Designing a nanobody against a DUF2500 protein

The starting design is a 119-residue nanobody that lies across the strands of its target, a DUF2500 family protein from Lachnospiraceae. Nothing here was measured: every structure and every effect on binding is a model's prediction.

Target: MTICYIYVSFIISKIKKKEGKIMKLTMNANYLNRESKPGIKDPNKINYTVLFMQGTDTVTLYTTEQVFNNLEIVPPMTECKVSLDYNSQYRSLRLMDVQPIKK

Starting nanobody: EVQLVESGGGLVQPGGSLRLSCAASGFTVSDYVMSWVRQAPGKGLEWVSYIVTGDGSTNYADSVKGRFTISRDNSKNTLYLQMNSLRAEDTASYYCARFASSPNEKNVWGQGTLVTVSS

Predicted complex (target, then binder):
Amino acid sequence: MTICYIYVSFIISKIKKKEGKIMKLTMNANYLNRESKPGIKDPNKINYTVLFMQGTDTVTLYTTEQVFNNLEIVPPMTECKVSLDYNSQYRSLRLMDVQPIKK
Amino acid sequence: EVQLVESGGGLVQPGGSLRLSCAASGFTVSDYVMSWVRQAPGKGLEWVSYIVTGDGSTNYADSVKGRFTISRDNSKNTLYLQMNSLRAEDTASYYCARFASSPNEKNVWGQGTLVTVSS
């Protein structure tokens, strides 16, 4: 029991460190294009990407299948409120939500 | 080596036409979202048009819609911008761009070609 508790506490602590710190960011940007492609290392895993433009600057982001599918009805060049997660451990951005901005 | 080389710029009168070319090397044009971006003298960059992967759907800035046409010729691996009904405000350096297909890539730019619309 004591050894099991100590081991479980160590695993929980290690999991928390591994998740890193997530910073929530938002931006307004024009939606340009989305793509889905099989993963290079694992073809059974689908990667979802979305391309945004802000002025003439562009960013391509990985996202979830849900966000990818929600973009099906969004016309290209629609200005959107874009929600991002920044993982400080891996220094990576992930697209978490897209909401078209009403004209 | 990935390269984009623009050509076809020059002096043209208002109402005239020009076709810009962007020869691509080191990659296949239809695998990327390709774009034209311009910079008028003393001003910032202005996006003009893009063409997507696959079926090649196109989009245009409102300022050029109906006058400019983006296209590609996959057999020549070349992107085009047909510019009709040119106006003085179209005077700019025109740049061809390849937009990144993933977060791990950078955009690629050409050196630009100058278009001057002057009466």

Numbering runs sequentially along each chain, not by an antibody scheme, and residues are the nanobody's unless assigned to the target. CDR1 rests V33 on target N33 and L51, while framework residues V37, L45 and W47 cover target M53, T56 and M77. CDR2 sits by target L32, N33, E35 and M77, and CDR3 reaches from target L32 to Y62.

What does Y50I+N59D+S101D do? In CDR2, Y50 hydrogen-bonds to the backbone of target L32 and touches target L32 and M77, and N59 also meets target M77. S101 in CDR3 only grazes the target. The calculation strongly disfavors this design. D101 gains a salt bridge to target K37, but I50 cannot make tyrosine's hydrogen bond and T53 loses its bond to target E35, which may outweigh the gain.

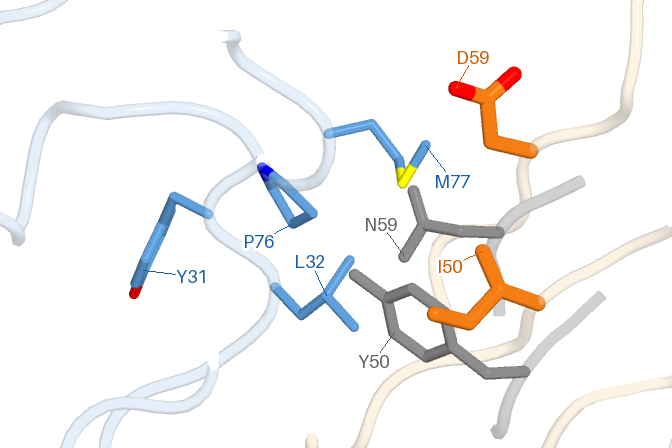
Y50I+N59D near target L32, P76 and M77, with old side chains gray, new ones orange and target residues blue. These views use one predicted model apiece and draw its polar contacts as dashes; the text counts only contacts that most of the models share.

How does T53Y+F99Y+A100H fare? T53 bonds to target E35, F99 nestles against target L32, L51 and T58, and the A100 backbone bonds to target T60. The design ranks far lower, with no reliable placement. Crowding by larger side chains is plausible, but unconfirmed.

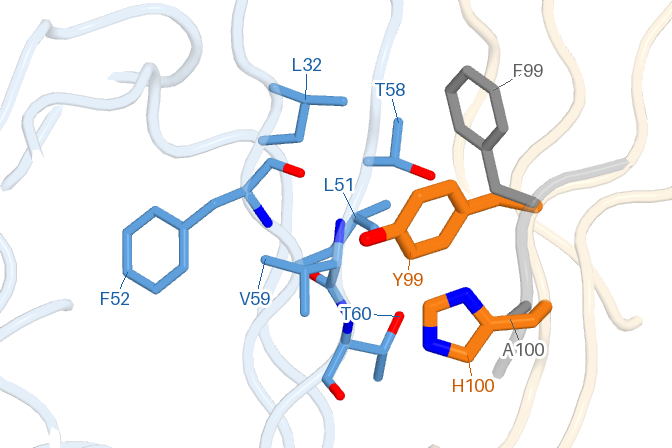
F99Y+A100H overlaid on the earlier pose, near target L32, L51, T58 and T60.

What about A100T+P103V+N104F, all in CDR3? A100 holds its backbone bond, P103 lies on target T60, L61 and Y62, and N104 has no lasting contact. This is a much poorer predicted binder. T100 and V103 each add a hydrogen bond to target T60, while F104 finds no partner. Losing proline's fit and rigidity may cost more than those bonds repay.

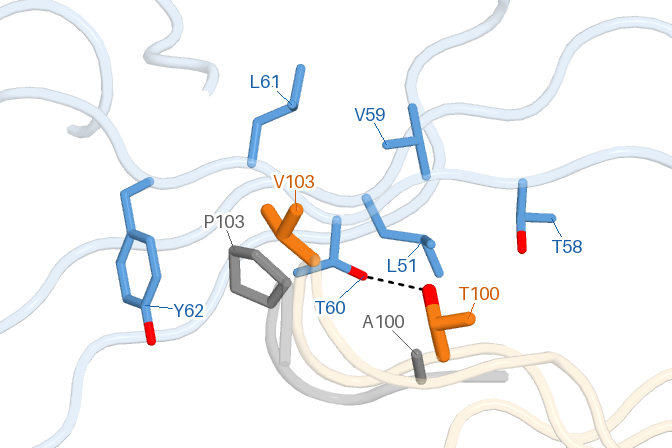
A100T+P103V near target T60, L61 and Y62.

What happens when T53R+A100N replaces the residues bonded to target E35 and T60? The design falls far below the start. R53 forms a salt bridge with target E35 and N100 adds a bond to target T60, so the contacts do not explain the drop.

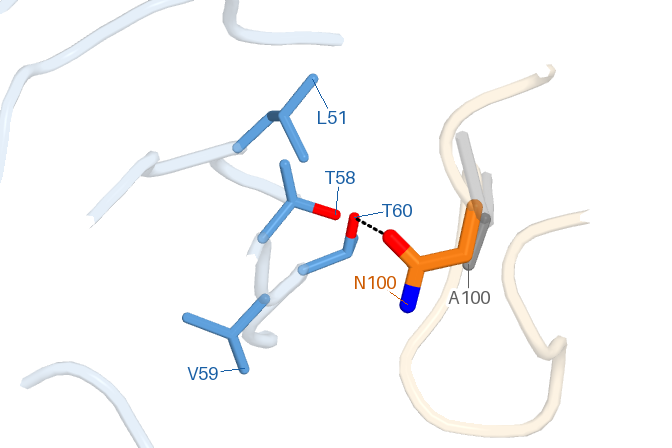
A100N beside target T58, V59 and T60.

Where does V52G+F99L land, given that V52 touches target N33 and F99 covers target L32, L51 and T58? It ranks much lower. G52 loses contact, L99 no longer reaches target L32, and T53 lets go of target E35. The smaller side chains probably leave the interface underfilled.

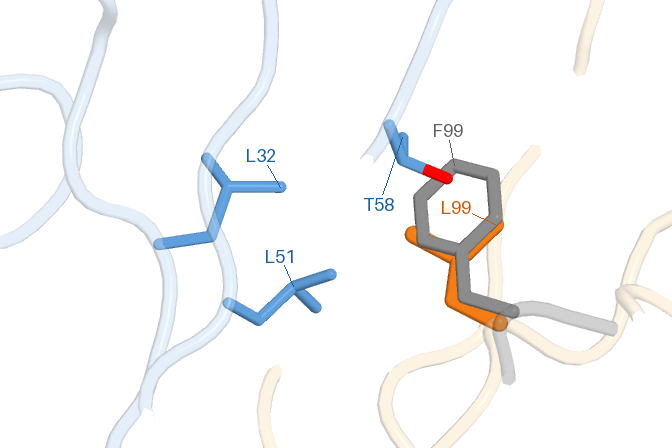
F99L among target L32, L51 and T58.

What comes of T53N+F99D, which changes the partners of target E35 and of the patch around target L51? It is heavily disfavored, and the model cannot place it with confidence. Burying a charge against leucines is a likely cost.

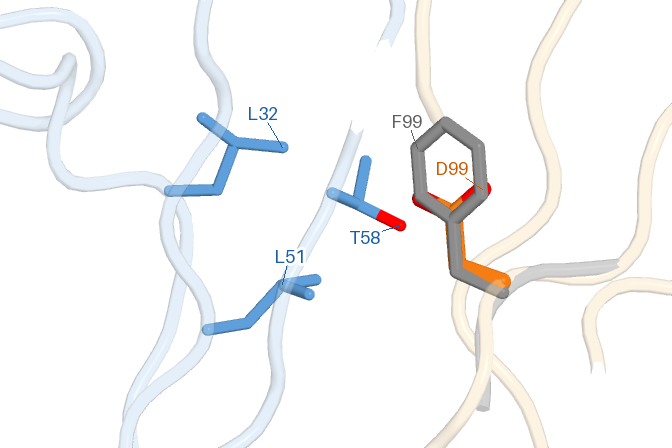
F99D overlaid on the earlier pose, near target L32, L51 and T58.

And F99D+S101N+S102D, which replaces the same ring and two serines that skim the area around target T60? This too ranks far lower, without a dependable pose. The shared F99D is a suspect, though neither design isolates it.

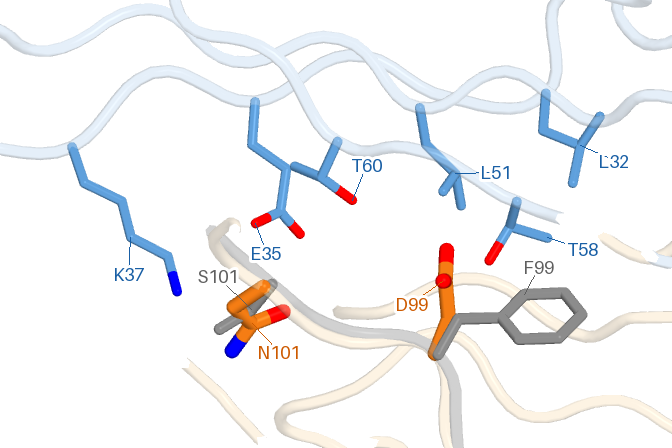
F99D+S101N overlaid on the earlier pose, near target L32, E35, K37 and L51.

How does D31E+N59F+S102Y compare? D31 in CDR1 makes no stable contact, N59 touches target M77, and S102 brushes target T60 and Y62. This is a better predicted binder and becomes the current lead, keeping all three substitutions. E31 stays free, F59 settles on target P76, and Y102 lies against target K37 and Y62. The rings probably help by covering proline, lysine's hydrocarbon stem and tyrosine, though their shares cannot be separated.

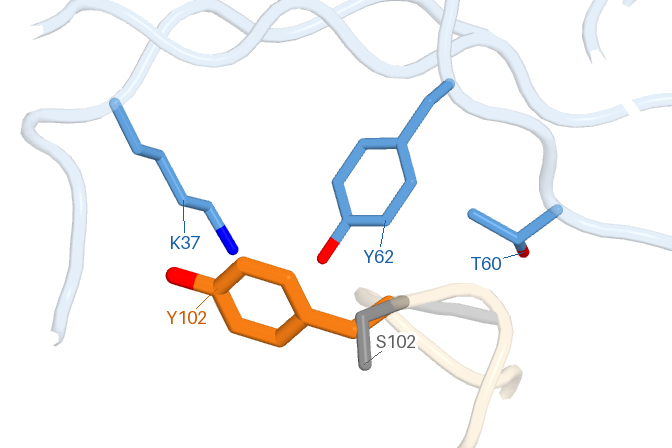
S102Y beside target K37, T60 and Y62.

What does Y50S+A100P+N107L do to the current lead? Y50 bonds to target L32, A100 to target T60, and N107 in CDR3 to target T58. The ranking drops sharply. P100 keeps the backbone bond, but S50 hardly reaches target L32 and L107 merely leans on target T58. Lost packing and hydrogen bonds are the likely cause.

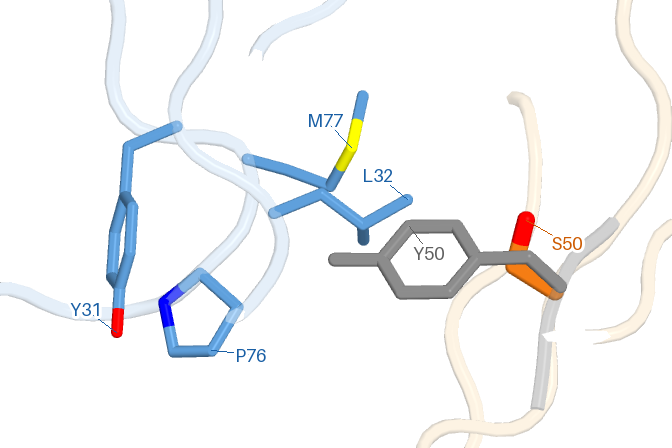
Y50S near target L32, P76 and M77.

How does the calculation treat F59L+F99D, which replaces the rings on target P76 and on target L32 and L51? It strongly disfavors the pair and finds no trustworthy pose. Aspartate again seems ill suited to the leucine patch, leaving the effect of L59 unknown.

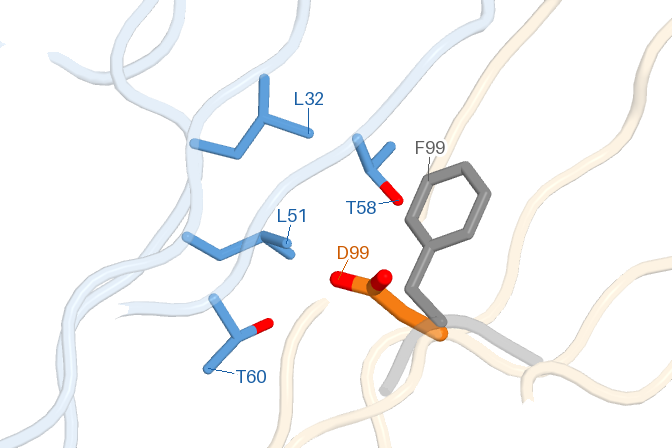
F99D overlaid on the earlier pose, near target L32, L51, T58 and T60.

What follows from Y50R+Y102F, changing the tyrosines on target L32 and M77 and on target K37 and Y62? The result is a far poorer predicted binder with an uncertain placement. A charge on a greasy surface seems a likelier cause than the missing hydroxyl at 102.

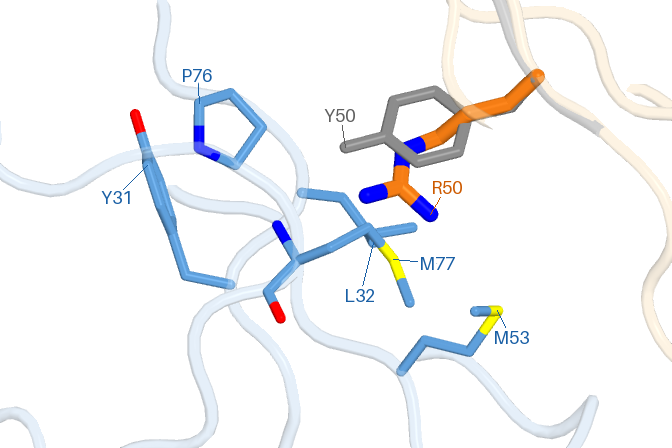
Y50R overlaid on the earlier pose, near target L32, M53 and M77.

Where does F99A+Y102S rank, with CDR3's rings on target L51 and Y62 replaced? Far below the current lead. A99 touches only target L51, S102 scarcely meets the surface, and Y50 loses its bond to target L32. Removing so much bulk appears to unsettle neighboring contacts too.

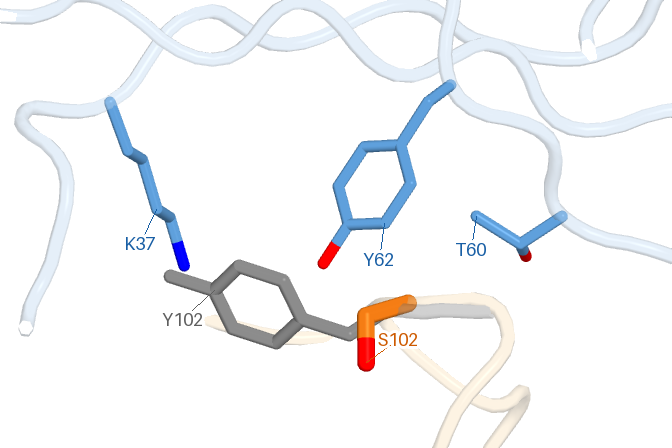
Y102S beside target K37, T60 and Y62.

What of Y50D+S101D+Y102F? It changes the same tyrosines on target L32 and Y62, plus a serine lightly touching target E35 and K37. The design is strongly disfavored and has no convincing pose. Charge at 50 may again be responsible, but the substitutions cannot be disentangled.

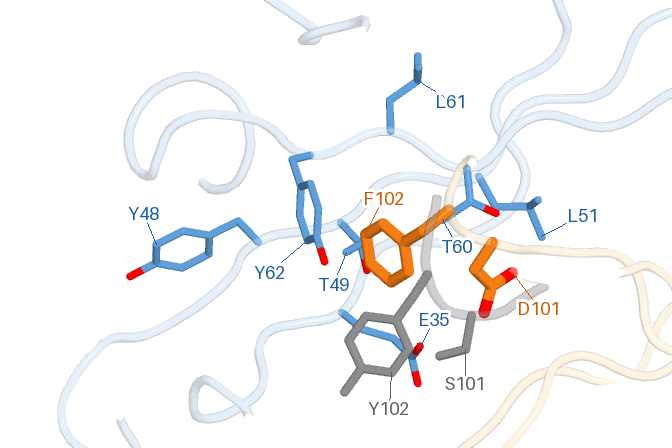
S101D+Y102F overlaid on the earlier pose, near target E35, T49, T60 and Y62.

How does Y50W+V52I fare, enlarging the residues on target L32 and N33? It ranks much lower. W50 reaches target M53 but lacks the backbone bond to target L32, I52 shifts onto target L32, and V37 and L45 leave target T56. The added bulk may push the nanobody out of position.

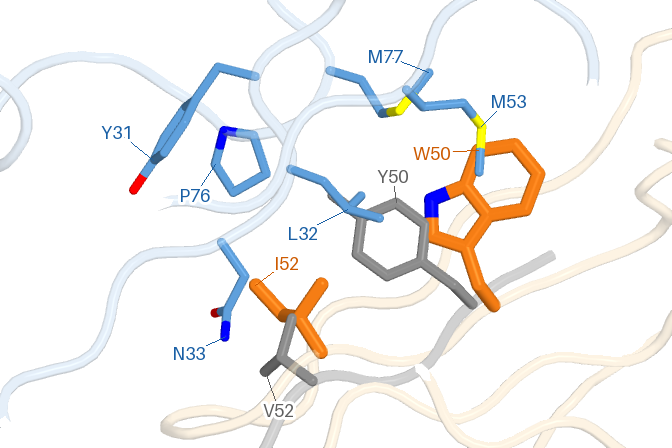
Y50W+V52I near target L32, N33, M53 and M77.

What does V52N+Y102W bring, where V52 touches target N33 and Y102 touches target K37 and Y62? The calculation favors it, and both substitutions pass into the current lead. N52 stays on target N33 and bonds to the backbone of target L32, while W102 extends its coverage to target I40 and N47. T53 gives up target E35, which S101 now bonds to. The backbone bond and the broader ring may both contribute.

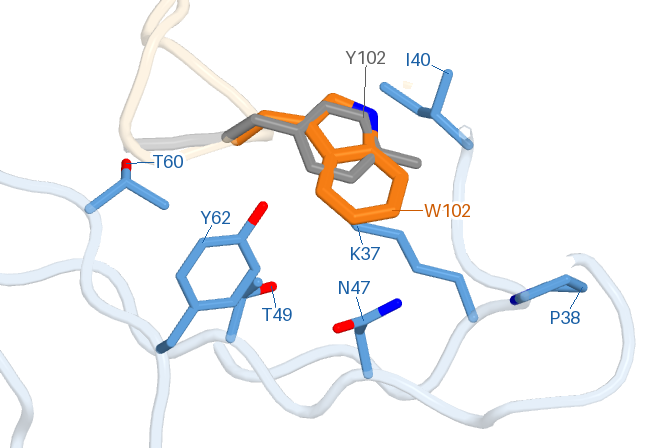
Y102W near target K37, I40, N47 and Y62.

What is the effect of S101T+P103V, now that S101 bonds to target E35 and K37 and P103 still lies on target T60, L61 and Y62? The design is a much poorer predicted binder. V103 keeps those contacts, but T101 loses the bonds and W102 slips off target N47. Branched side chains may distort this loop.

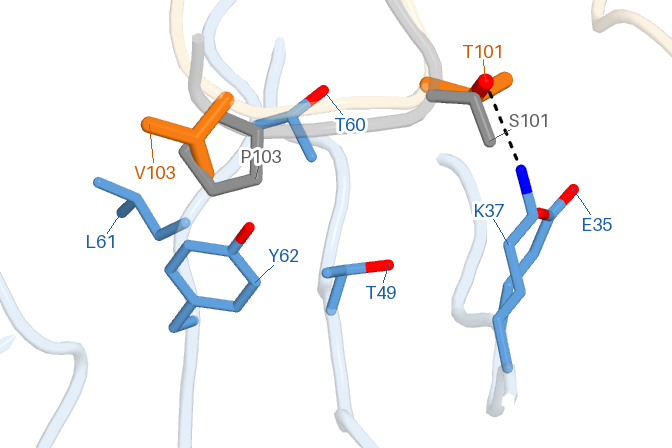
S101T+P103V near target E35, K37, T60 and Y62.

How does F59Q+P103L compare, with F59 on target P76 and M77 and P103 on target T60, L61 and Y62? It ranks far lower and cannot be reliably positioned. Lost aromatic packing or a looser CDR3 could be responsible.

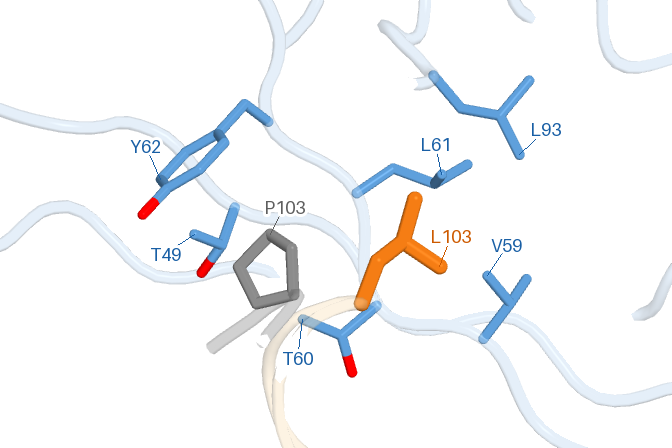
P103L overlaid on the earlier pose, near target T60, L61 and Y62.

The best design overall is therefore D31E+V52N+N59F+S102W, which ranks higher than the start and has a confidently modelled interface.

Final nanobody: EVQLVESGGGLVQPGGSLRLSCAASGFTVSEYVMSWVRQAPGKGLEWVSYINTGDGSTFYADSVKGRFTISRDNSKNTLYLQMNSLRAEDTASYYCARFASWPNEKNVWGQGTLVTVSS

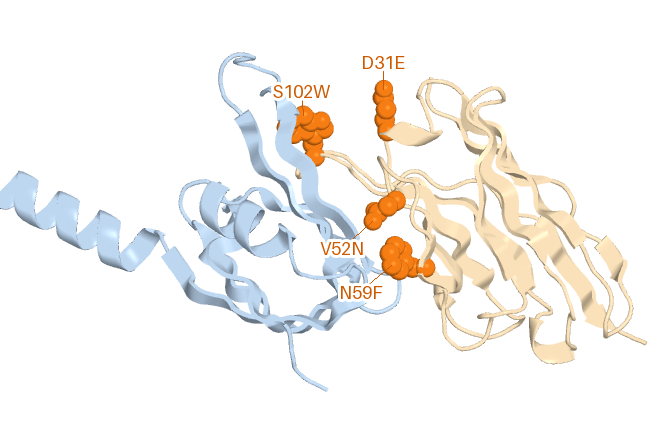
The whole final complex, with the target pale blue, the nanobody pale orange and side chains that differ from the start as orange spheres.

Against this target, the predictions favor aromatic rings at the main packing sites: F99 on target L32, L51 and T58, Y50 on target L32 and M77, F59 on target P76 and M77, and a broad ring such as W102 across target K37, I40, N47 and Y62. Around them they favor compact hydrogen-bonding residues: N52 at the target L32 backbone, T53 at target N33, S101 at target E35 and K37, and N107 at target T58. A100 and P103 hold CDR3 along target T60 to Y62.

Every design that replaces Y50, F99, A100 or P103 ranks far lower, although substitutions always come in groups, so individual effects remain inferred. The predictions argue against charges on the hydrophobic patches, against shrinking the rings, and against trading a close fit for an extra salt bridge or hydrogen bond.